The target is a Barstar (barnase inhibitor) domain-containing protein from Streptomycetaceae.

Target sequence: MTSPVDLPELPELPDGGLPGLFEGTVPPGVYRCDSVGPDVLMQADAANWTGAVIDLSDVTDKAEFMNRCATGLELPGWFGHNWDALADSLTDLSWWGETDGYLLMTAGWPGFEQADPKAAATAVNVFTAAVGYWAVRDAPLSVLLG

Starting minibinder sequence: LAELFKKMTDEELEELNEILFEMDDIAEAILEYLEERGDNSEAAERMKYALRKLQVALLANMAAIRRELKRRREARQ

Modelled complex:
């Protein structure tokens, strides 16, 4: 049974949902989460998960979003700054090291979503596809949009 | 800044991570104070904006430090 793509609404990460993500009792996914901070990173590190942060502060369009993805994901200079290139990059996270899971976080998502809803919807589709790619592999990916 | 982390020792990176964590604690305490007072002045709003941007930068750099330390641990195997 395959789930529909392009969901219009994203679930909130429940209170205390981070331990569940690390333990596997909360499924990998793309979640809204307003409480992304240093404690989250330290918890991820303690669980042998590897994190990355995309700074979306004051981002208002696709071009800026791509620049911030390149910075936050430490993408190489040949990154093409398009959706296909981003999708491909999200399937190659091995340079983050051996890990029990990957945690991708944004800061400033609500502002970006409001400023460019079309780009935000496409980004969610790309993140959702990446979560699906990793779900059938040894290390899950979850995305927290905050 | 991530390229600068590659030139630092493991001990220096852990020390920097602790400093960044403490800076986030300070920023959060100031933000909490401003929220509790309910100060809606332009100056207070500018301060909150700057502190939140600082926190994002701190978080991004902490993530990069943790990745660099993990890469080093893997390379030593």
């Amino acid at each position: 049974m395959t789930s529909p793509v392009d969901l219009p609404e994203l679930p909130e990460l429940p209170d205390g949902g981070l331990p569940g993500l690390f333990e596997g009792t909360v499924p990998p996914g793309v979640y809204r989460c307003d409480s992304v901070g240093p404690d989250v990173l330290m918890q991820a590190d303690a669980a042998n998960w590897t994190g990355a942060v995309i700074d979306l502060s004051d981002v208002t369009d696709k071009a800026e979003f791509m620049n911030r993805c390149a910075t936050g994901l430490e993408l190489p200079g040949w990154f093409g700054h398009n959706w296909d290139a981003l999708a491909d990059s999200l399937t190659d996270l091995s340079w983050w090291g051996e890990t029990d899971g990957y945690l991708l976080m944004t800061a400033g998502w609500p502002g970006f979503e409001q400023a460019d809803p079309k780009a935000a919807a496409t980004a969610v589709n790309v993140f959702t596809a990446a979560v699906g790619y990793w779900a059938v592999r040894d290390a899950p990916l979850s995305v927290l949009l905050g | 800044l991530a390229e600068l982390f590659k030139k630092m020792t493991d001990e220096e990176l852990e020390e920097l991570n602790e400093i960044l964590f403490e800076m986030d604690d300070i920023a959060e305490a100031i933000l909490e104070y401003l929220e509790e007072r309910g100060d809606n002045s332009e100056a207070a709003e500018r301060m909150k904006y700057a502190l939140r941007k600082l926190q994002v930068a701190l978080l991004a750099n902490m993530a990069a430090i943790r990745r660099e330390l993990k890469r080093r641990r893997e390379a030593r195997q």

All structures and outcomes here are computed predictions, untested by experiment.

## Mutant 1

Problem: The binder's A63, on helix 3, rests against target L41. What follows from swapping A to G at position 63?

Solution: The modelled interaction gets weaker, so the starting sequence remains the working design. G63 only grazes target L41 and G51. Losing the methyl group probably loosens the packing, and glycine may also destabilize the helix.

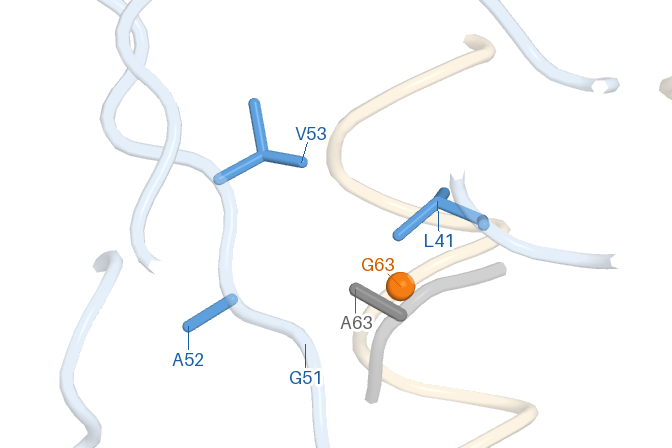
A to G at position 63, with the old side chain gray, the new residue orange and target L41, G51, A52 and V53 blue. Dashes in these pictures mark polar contacts in a single prediction; some don't hold up in repeat predictions, and the text doesn't count them.

## Mutant 2

Problem: Binder L59 lies against target V36, G37, P38, L41 and V53, while binder M62 touches P38. What happens with L to E at position 59 and M to Y at position 62?

Solution: Predicted binding hardly changes, and neither swap is kept. Both new residues touch only target L41, while binder R66 gains packing against target D45, and binder R71 against target W96. These gains may offset the lost leucine contacts.

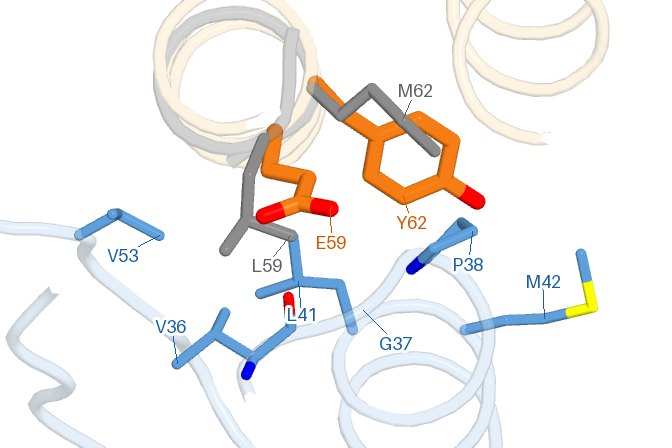
L to E at position 59 and M to Y at position 62, near target P38, L41 and V53.

## Mutant 3

Problem: The binder's E74, late in helix 3, touches target G97 and E98. How does E to Q at position 74 fare?

Solution: The modelled interaction gets stronger, and this mutant becomes the working design. Q74 still touches target E98 and now hydrogen-bonds to its backbone, though binder F21 loses target M42. The neutral amide can donate a hydrogen bond and probably relieves repulsion from E98.

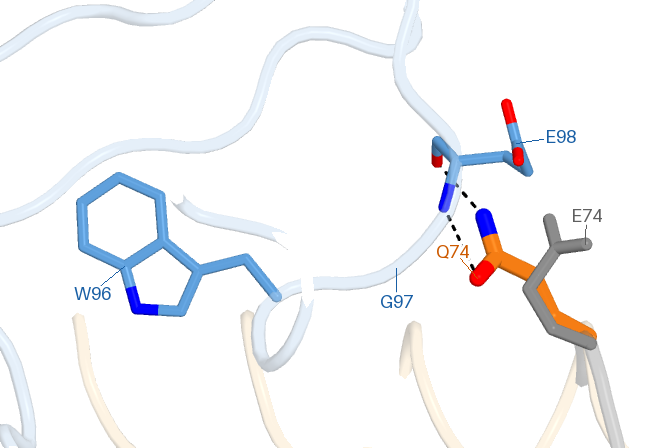
E to Q at position 74, beside target W96, G97 and E98.

## Mutant 4

Problem: Binder A60 sits against target V53. What does A to V at position 60 do?

Solution: Predicted strength stays level, so alanine remains. V60 meets the same target residue, suggesting that the extra bulk fits but adds little.

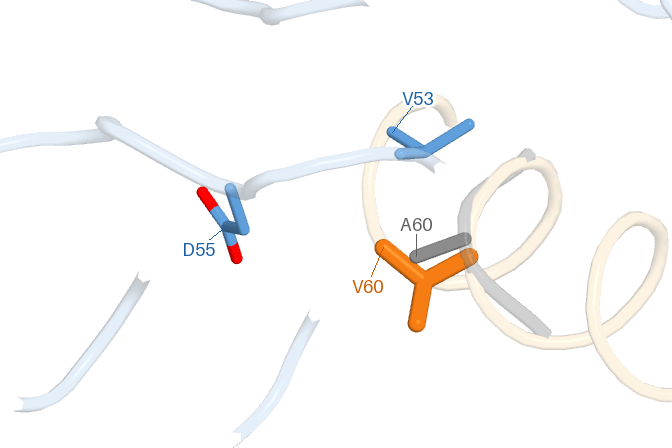
A to V at position 60, near target V53 and D55.

## Mutant 5

Problem: Binder F21, on helix 2, touches target P38. Binder R67 lies against target T50, E74 and W96, forming a salt bridge with that E74 and a hydrogen bond to the G51 backbone. What comes of F to H at position 21 with R to K at position 67?

Solution: A much weaker modelled interaction results, and both swaps are dropped. H21 still touches target P38, and K67 keeps the salt bridge but loses the backbone bond. Arginine's branched hydrogen-bonding tip may matter, although neither swap is tested alone.

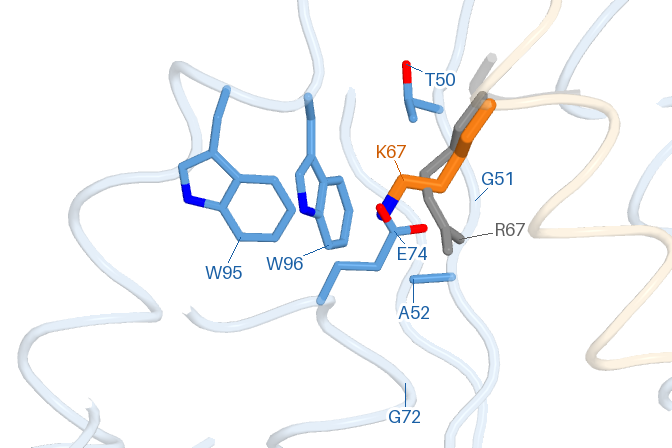
R to K at position 67, among target T50, G51, E74 and W96.

## Mutant 6

Problem: Binder Y49 hydrogen-bonds to target D58. What is the effect of Y to H at position 49?

Solution: The modelled interaction holds steady, and tyrosine stays. H49 also bonds to target D58, so one polar ring apparently substitutes for the other.

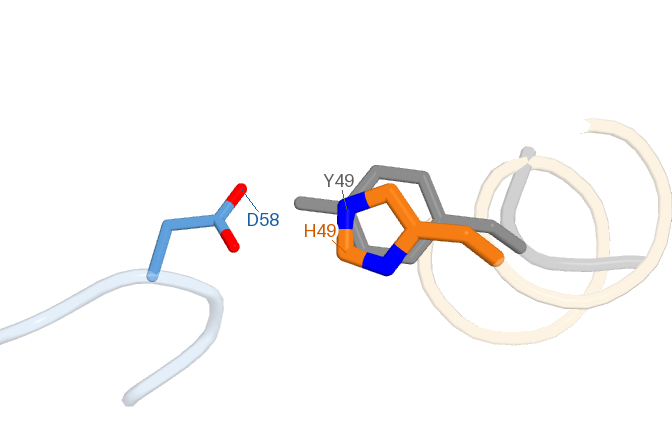
Y to H at position 49, beside target D58.

## Mutant 7

Problem: Binder Y49 bonds to target D58, and binder R67 engages target T50, G51, E74 and W96. What if Y to F at position 49 accompanies R to K at position 67?

Solution: The pair weakens the modelled interaction and is discarded. F49 touches target D58 without a hydrogen bond. K67 retains target W96 and the salt bridge but loses T50 and the G51 bond. Both mutants carrying K67 lack that bond, which implicates it without proving the cause.

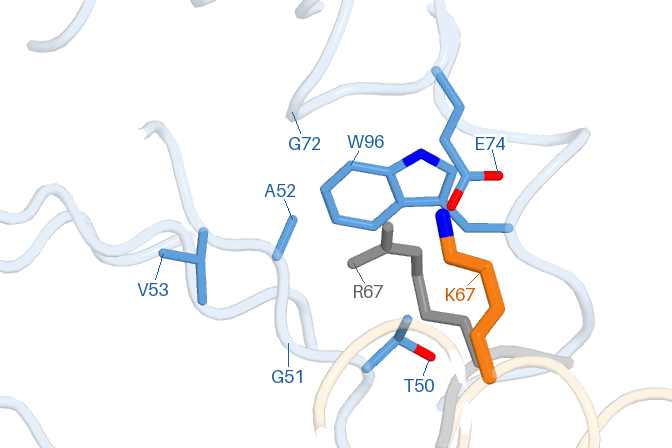
R to K at position 67, near target G51, E74 and W96.

## Mutant 8

Problem: Binder A64 only brushes target E74. How does A to F at position 64 turn out?

Solution: Predicted binding is much the same, leaving the working design unchanged. F64 reaches target T71, G72 and E74, but the contacts do not explain why this brings no gain.

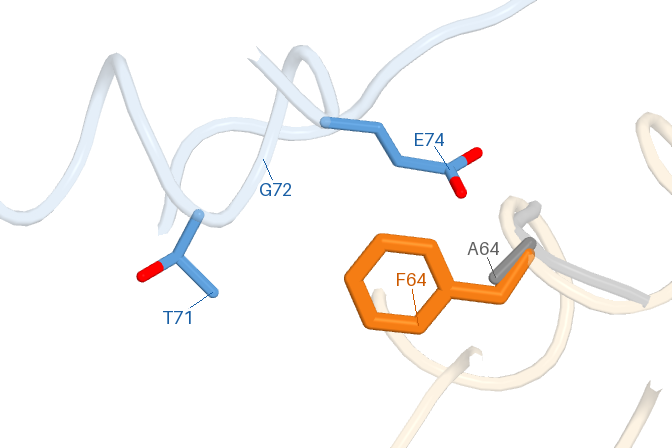
A to F at position 64, with target T71, G72 and E74.

## Mutant 9

Problem: Binder D24, on helix 2, rests on target P38. Does D to A at position 24 matter?

Solution: It makes little difference to the modelled interaction and is not kept. A24 still touches target P38, a contact that seems to need no charge.

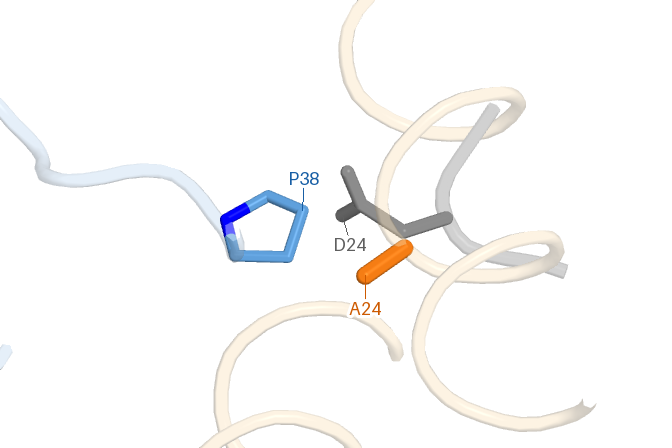
D to A at position 24, beside target P38.

## Mutant 10

Problem: Binder K53 touches target S57 and forms a salt bridge with D58, while binder M62 meets target P38. What follows K to N at position 53 with M to L at position 62?

Solution: Modelled strength is about the same, and neither swap carries forward. N53 loses the salt bridge, while L62 keeps target P38. The bridge may contribute little, or gains elsewhere, such as binder Y49 packing against target D58, may compensate.

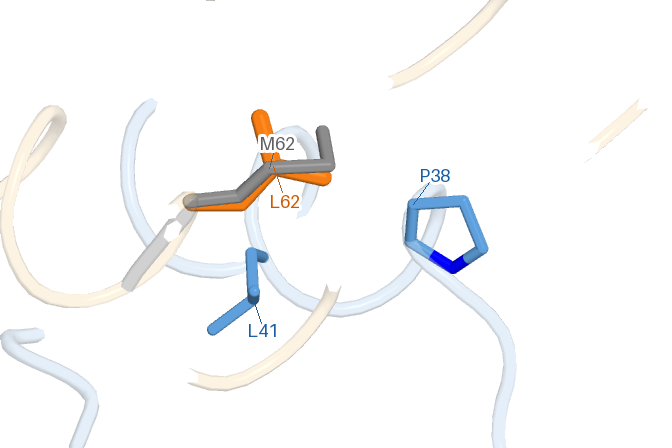
M to L at position 62, near target P38 and L41.

## Mutant 11

Problem: Binder V56 contacts target D55 and A107, and binder R71 forms a salt bridge with target E74. What about V to L at position 56 plus R to K at position 71?

Solution: The modelled interaction weakens, so the working design stands. L56 keeps valine's partners, but K71 loses the bridge and merely skims target W95. Either the missing charge pair or leucine's bulk could be responsible.

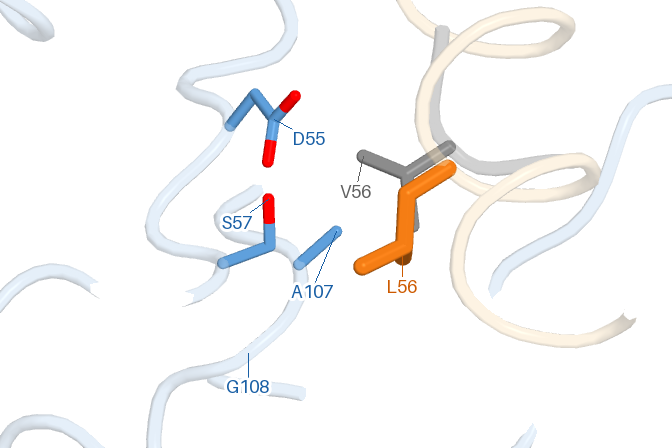
V to L at position 56, near target D55, S57 and A107.

## Mutant 12

Problem: Binder F21 touches target P38, and binder V56 touches target D55 and A107. What results from F to H at position 21 with V to A at position 56?

Solution: Together they strengthen the modelled interaction, and both enter the working design. H21 keeps target P38, while A56 scarcely reaches the target. Binder A63 gains target A52 and V53, and binder K53 adds packing against target D58. A smaller residue at 56 may let helix 3 settle closer, though neither swap can be credited alone.

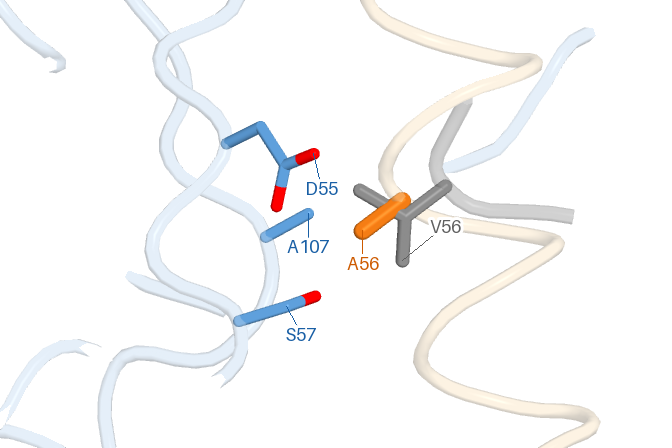
V to A at position 56, near target D55, S57 and A107.

## Mutant 13

Problem: Binder R66 lies on target L41 and M42 and forms a salt bridge with D45. How does R to K at position 66 compare?

Solution: Predicted binding scarcely moves, and arginine stays. K66 loses target M42 but keeps L41 and the bridge, so either positive side chain seems adequate here.

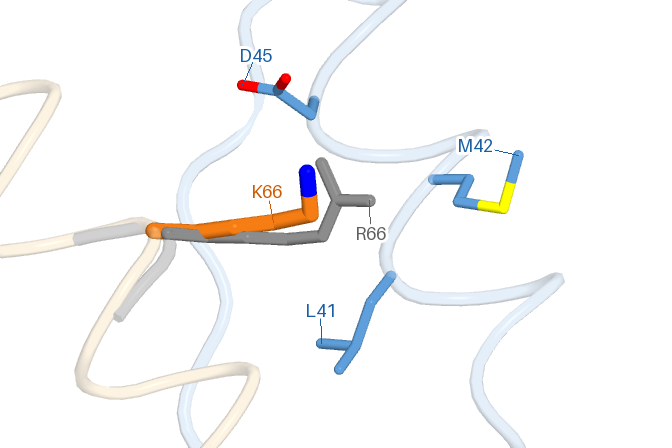
R to K at position 66, with target L41, M42 and D45.

## Mutant 14

Problem: Binder L34, on helix 2, has no lasting target contact. What does L to Y at position 34 bring?

Solution: The modelled interaction is essentially unchanged, and leucine remains. Y34 makes no stable contact either, probably because it lies outside the interface.

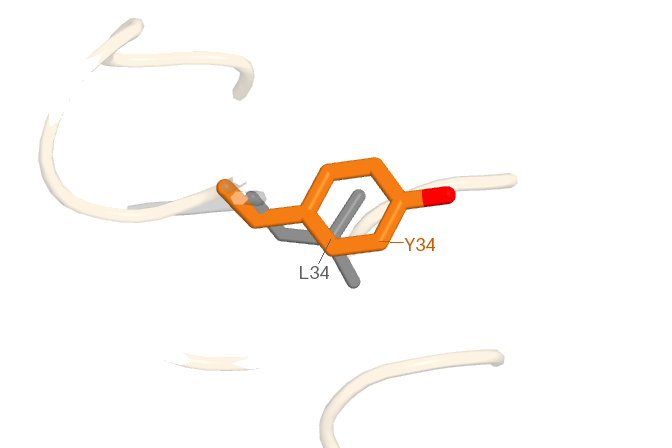
L to Y at position 34, with no target residue close enough to draw.

## Mutant 15

Problem: Binder D24 touches target P38, while binder N61 has no consistent target partner. What happens with D to H at position 24 and N to D at position 61?

Solution: Neither is adopted, as predicted strength stays similar. H24 keeps target P38, and D61 gains no partner. Binder L59 and R66 both lose target L41, apparently at little net cost.

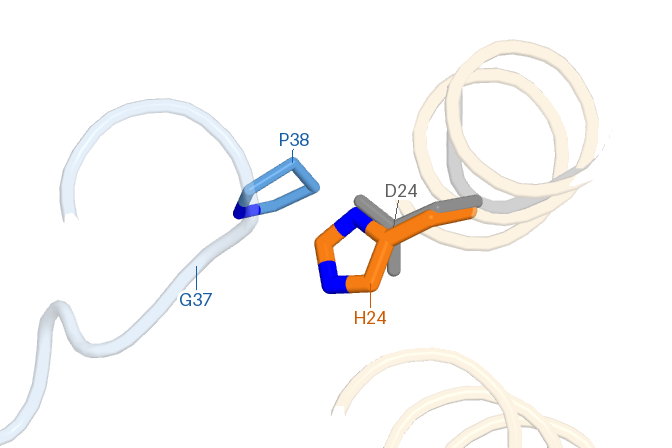
D to H at position 24, near target G37 and P38.

## Mutant 16

Problem: Binder D24 sits against target P38. What does D to H at position 24 do alone?

Solution: It leaves the modelled interaction about level, so aspartate stays. H24 touches target P38, and the same L41 contacts disappear, suggesting that the swap at 61 is not needed for that shift.

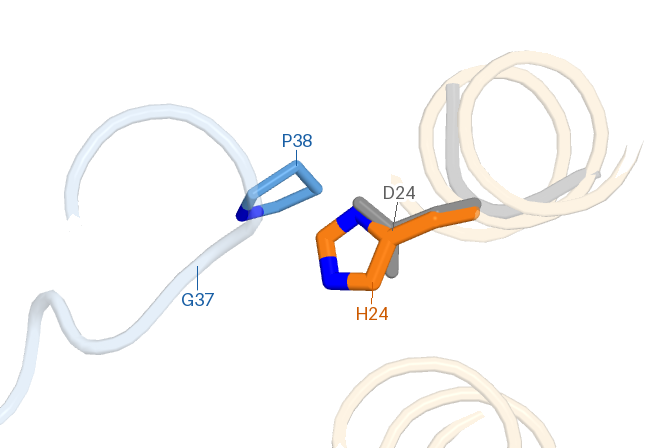
D to H at position 24, beside target G37 and P38.

## Mutant 17

Problem: Binder A63 nestles against target L41, A52 and V53. Binder R67 touches target T50, A52 and W96, bonds to the G51 and G72 backbones, and pairs with target E74. What follows A to V at position 63 with R to E at position 67?

Solution: The modelled interaction gets far weaker, and the mutant is dropped. Its placement is too uncertain to assign contacts. Glutamate may repel target E74 and valine may crowd a tight site, but their effects cannot be separated.

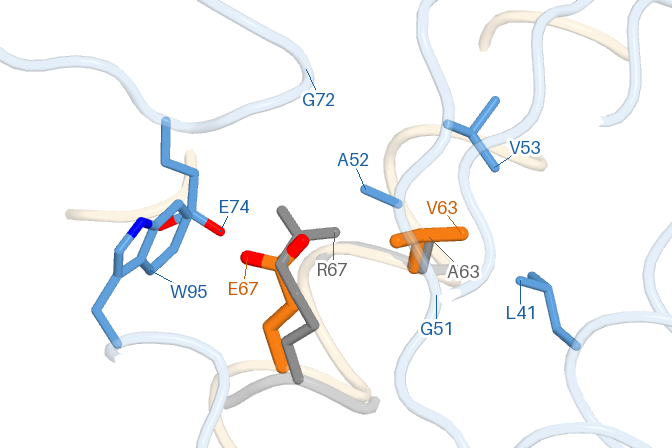
A to V at position 63 and R to E at position 67, laid onto the earlier design's pose near target L41, G51, V53 and E74.

## What the predictions favor

The best design is mutant 12, with stronger predicted binding than the start. It carries F to H at position 21, V to A at position 56 and E to Q at position 74.

Final sequence: LAELFKKMTDEELEELNEILHEMDDIAEAILEYLEERGDNSEAAERMKYALRKLQAALLANMAAIRRELKRRRQARQ

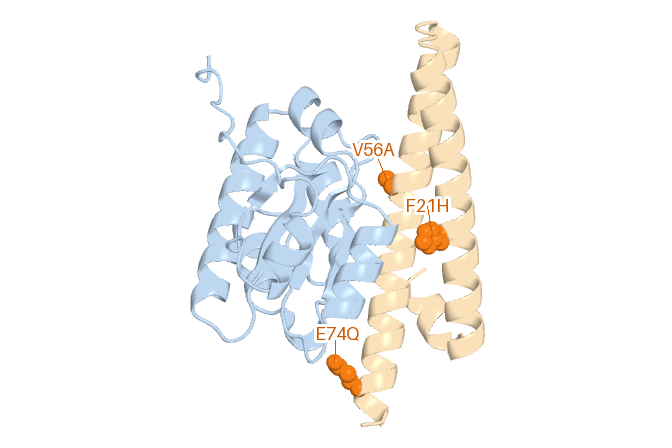
The final complex, with the target pale blue, the binder pale orange and side chains that differ from the start as orange spheres.

The predictions favor an interface carried by binder helix 3. Position 63 suits alanine, tucked against target L41, A52 and V53. Position 67 appears to want arginine, which reaches both target E74 and the nearby backbone, and position 74 prefers neutral glutamine to glutamate beside target E98. Alanine at 56 with histidine at 21 is favored as a pair.

Binder position 66 accepts either arginine or lysine opposite target D45, and 49 either tyrosine or histidine opposite target D58. Positions 24, 60 and 64 tolerate the swaps tried, as do 53, 59 and 62 within paired swaps. The predictions argue against glycine at 63 and, on paired evidence only, against lysine or glutamate at 67, valine at 63, and leucine at 56 combined with lysine at 71.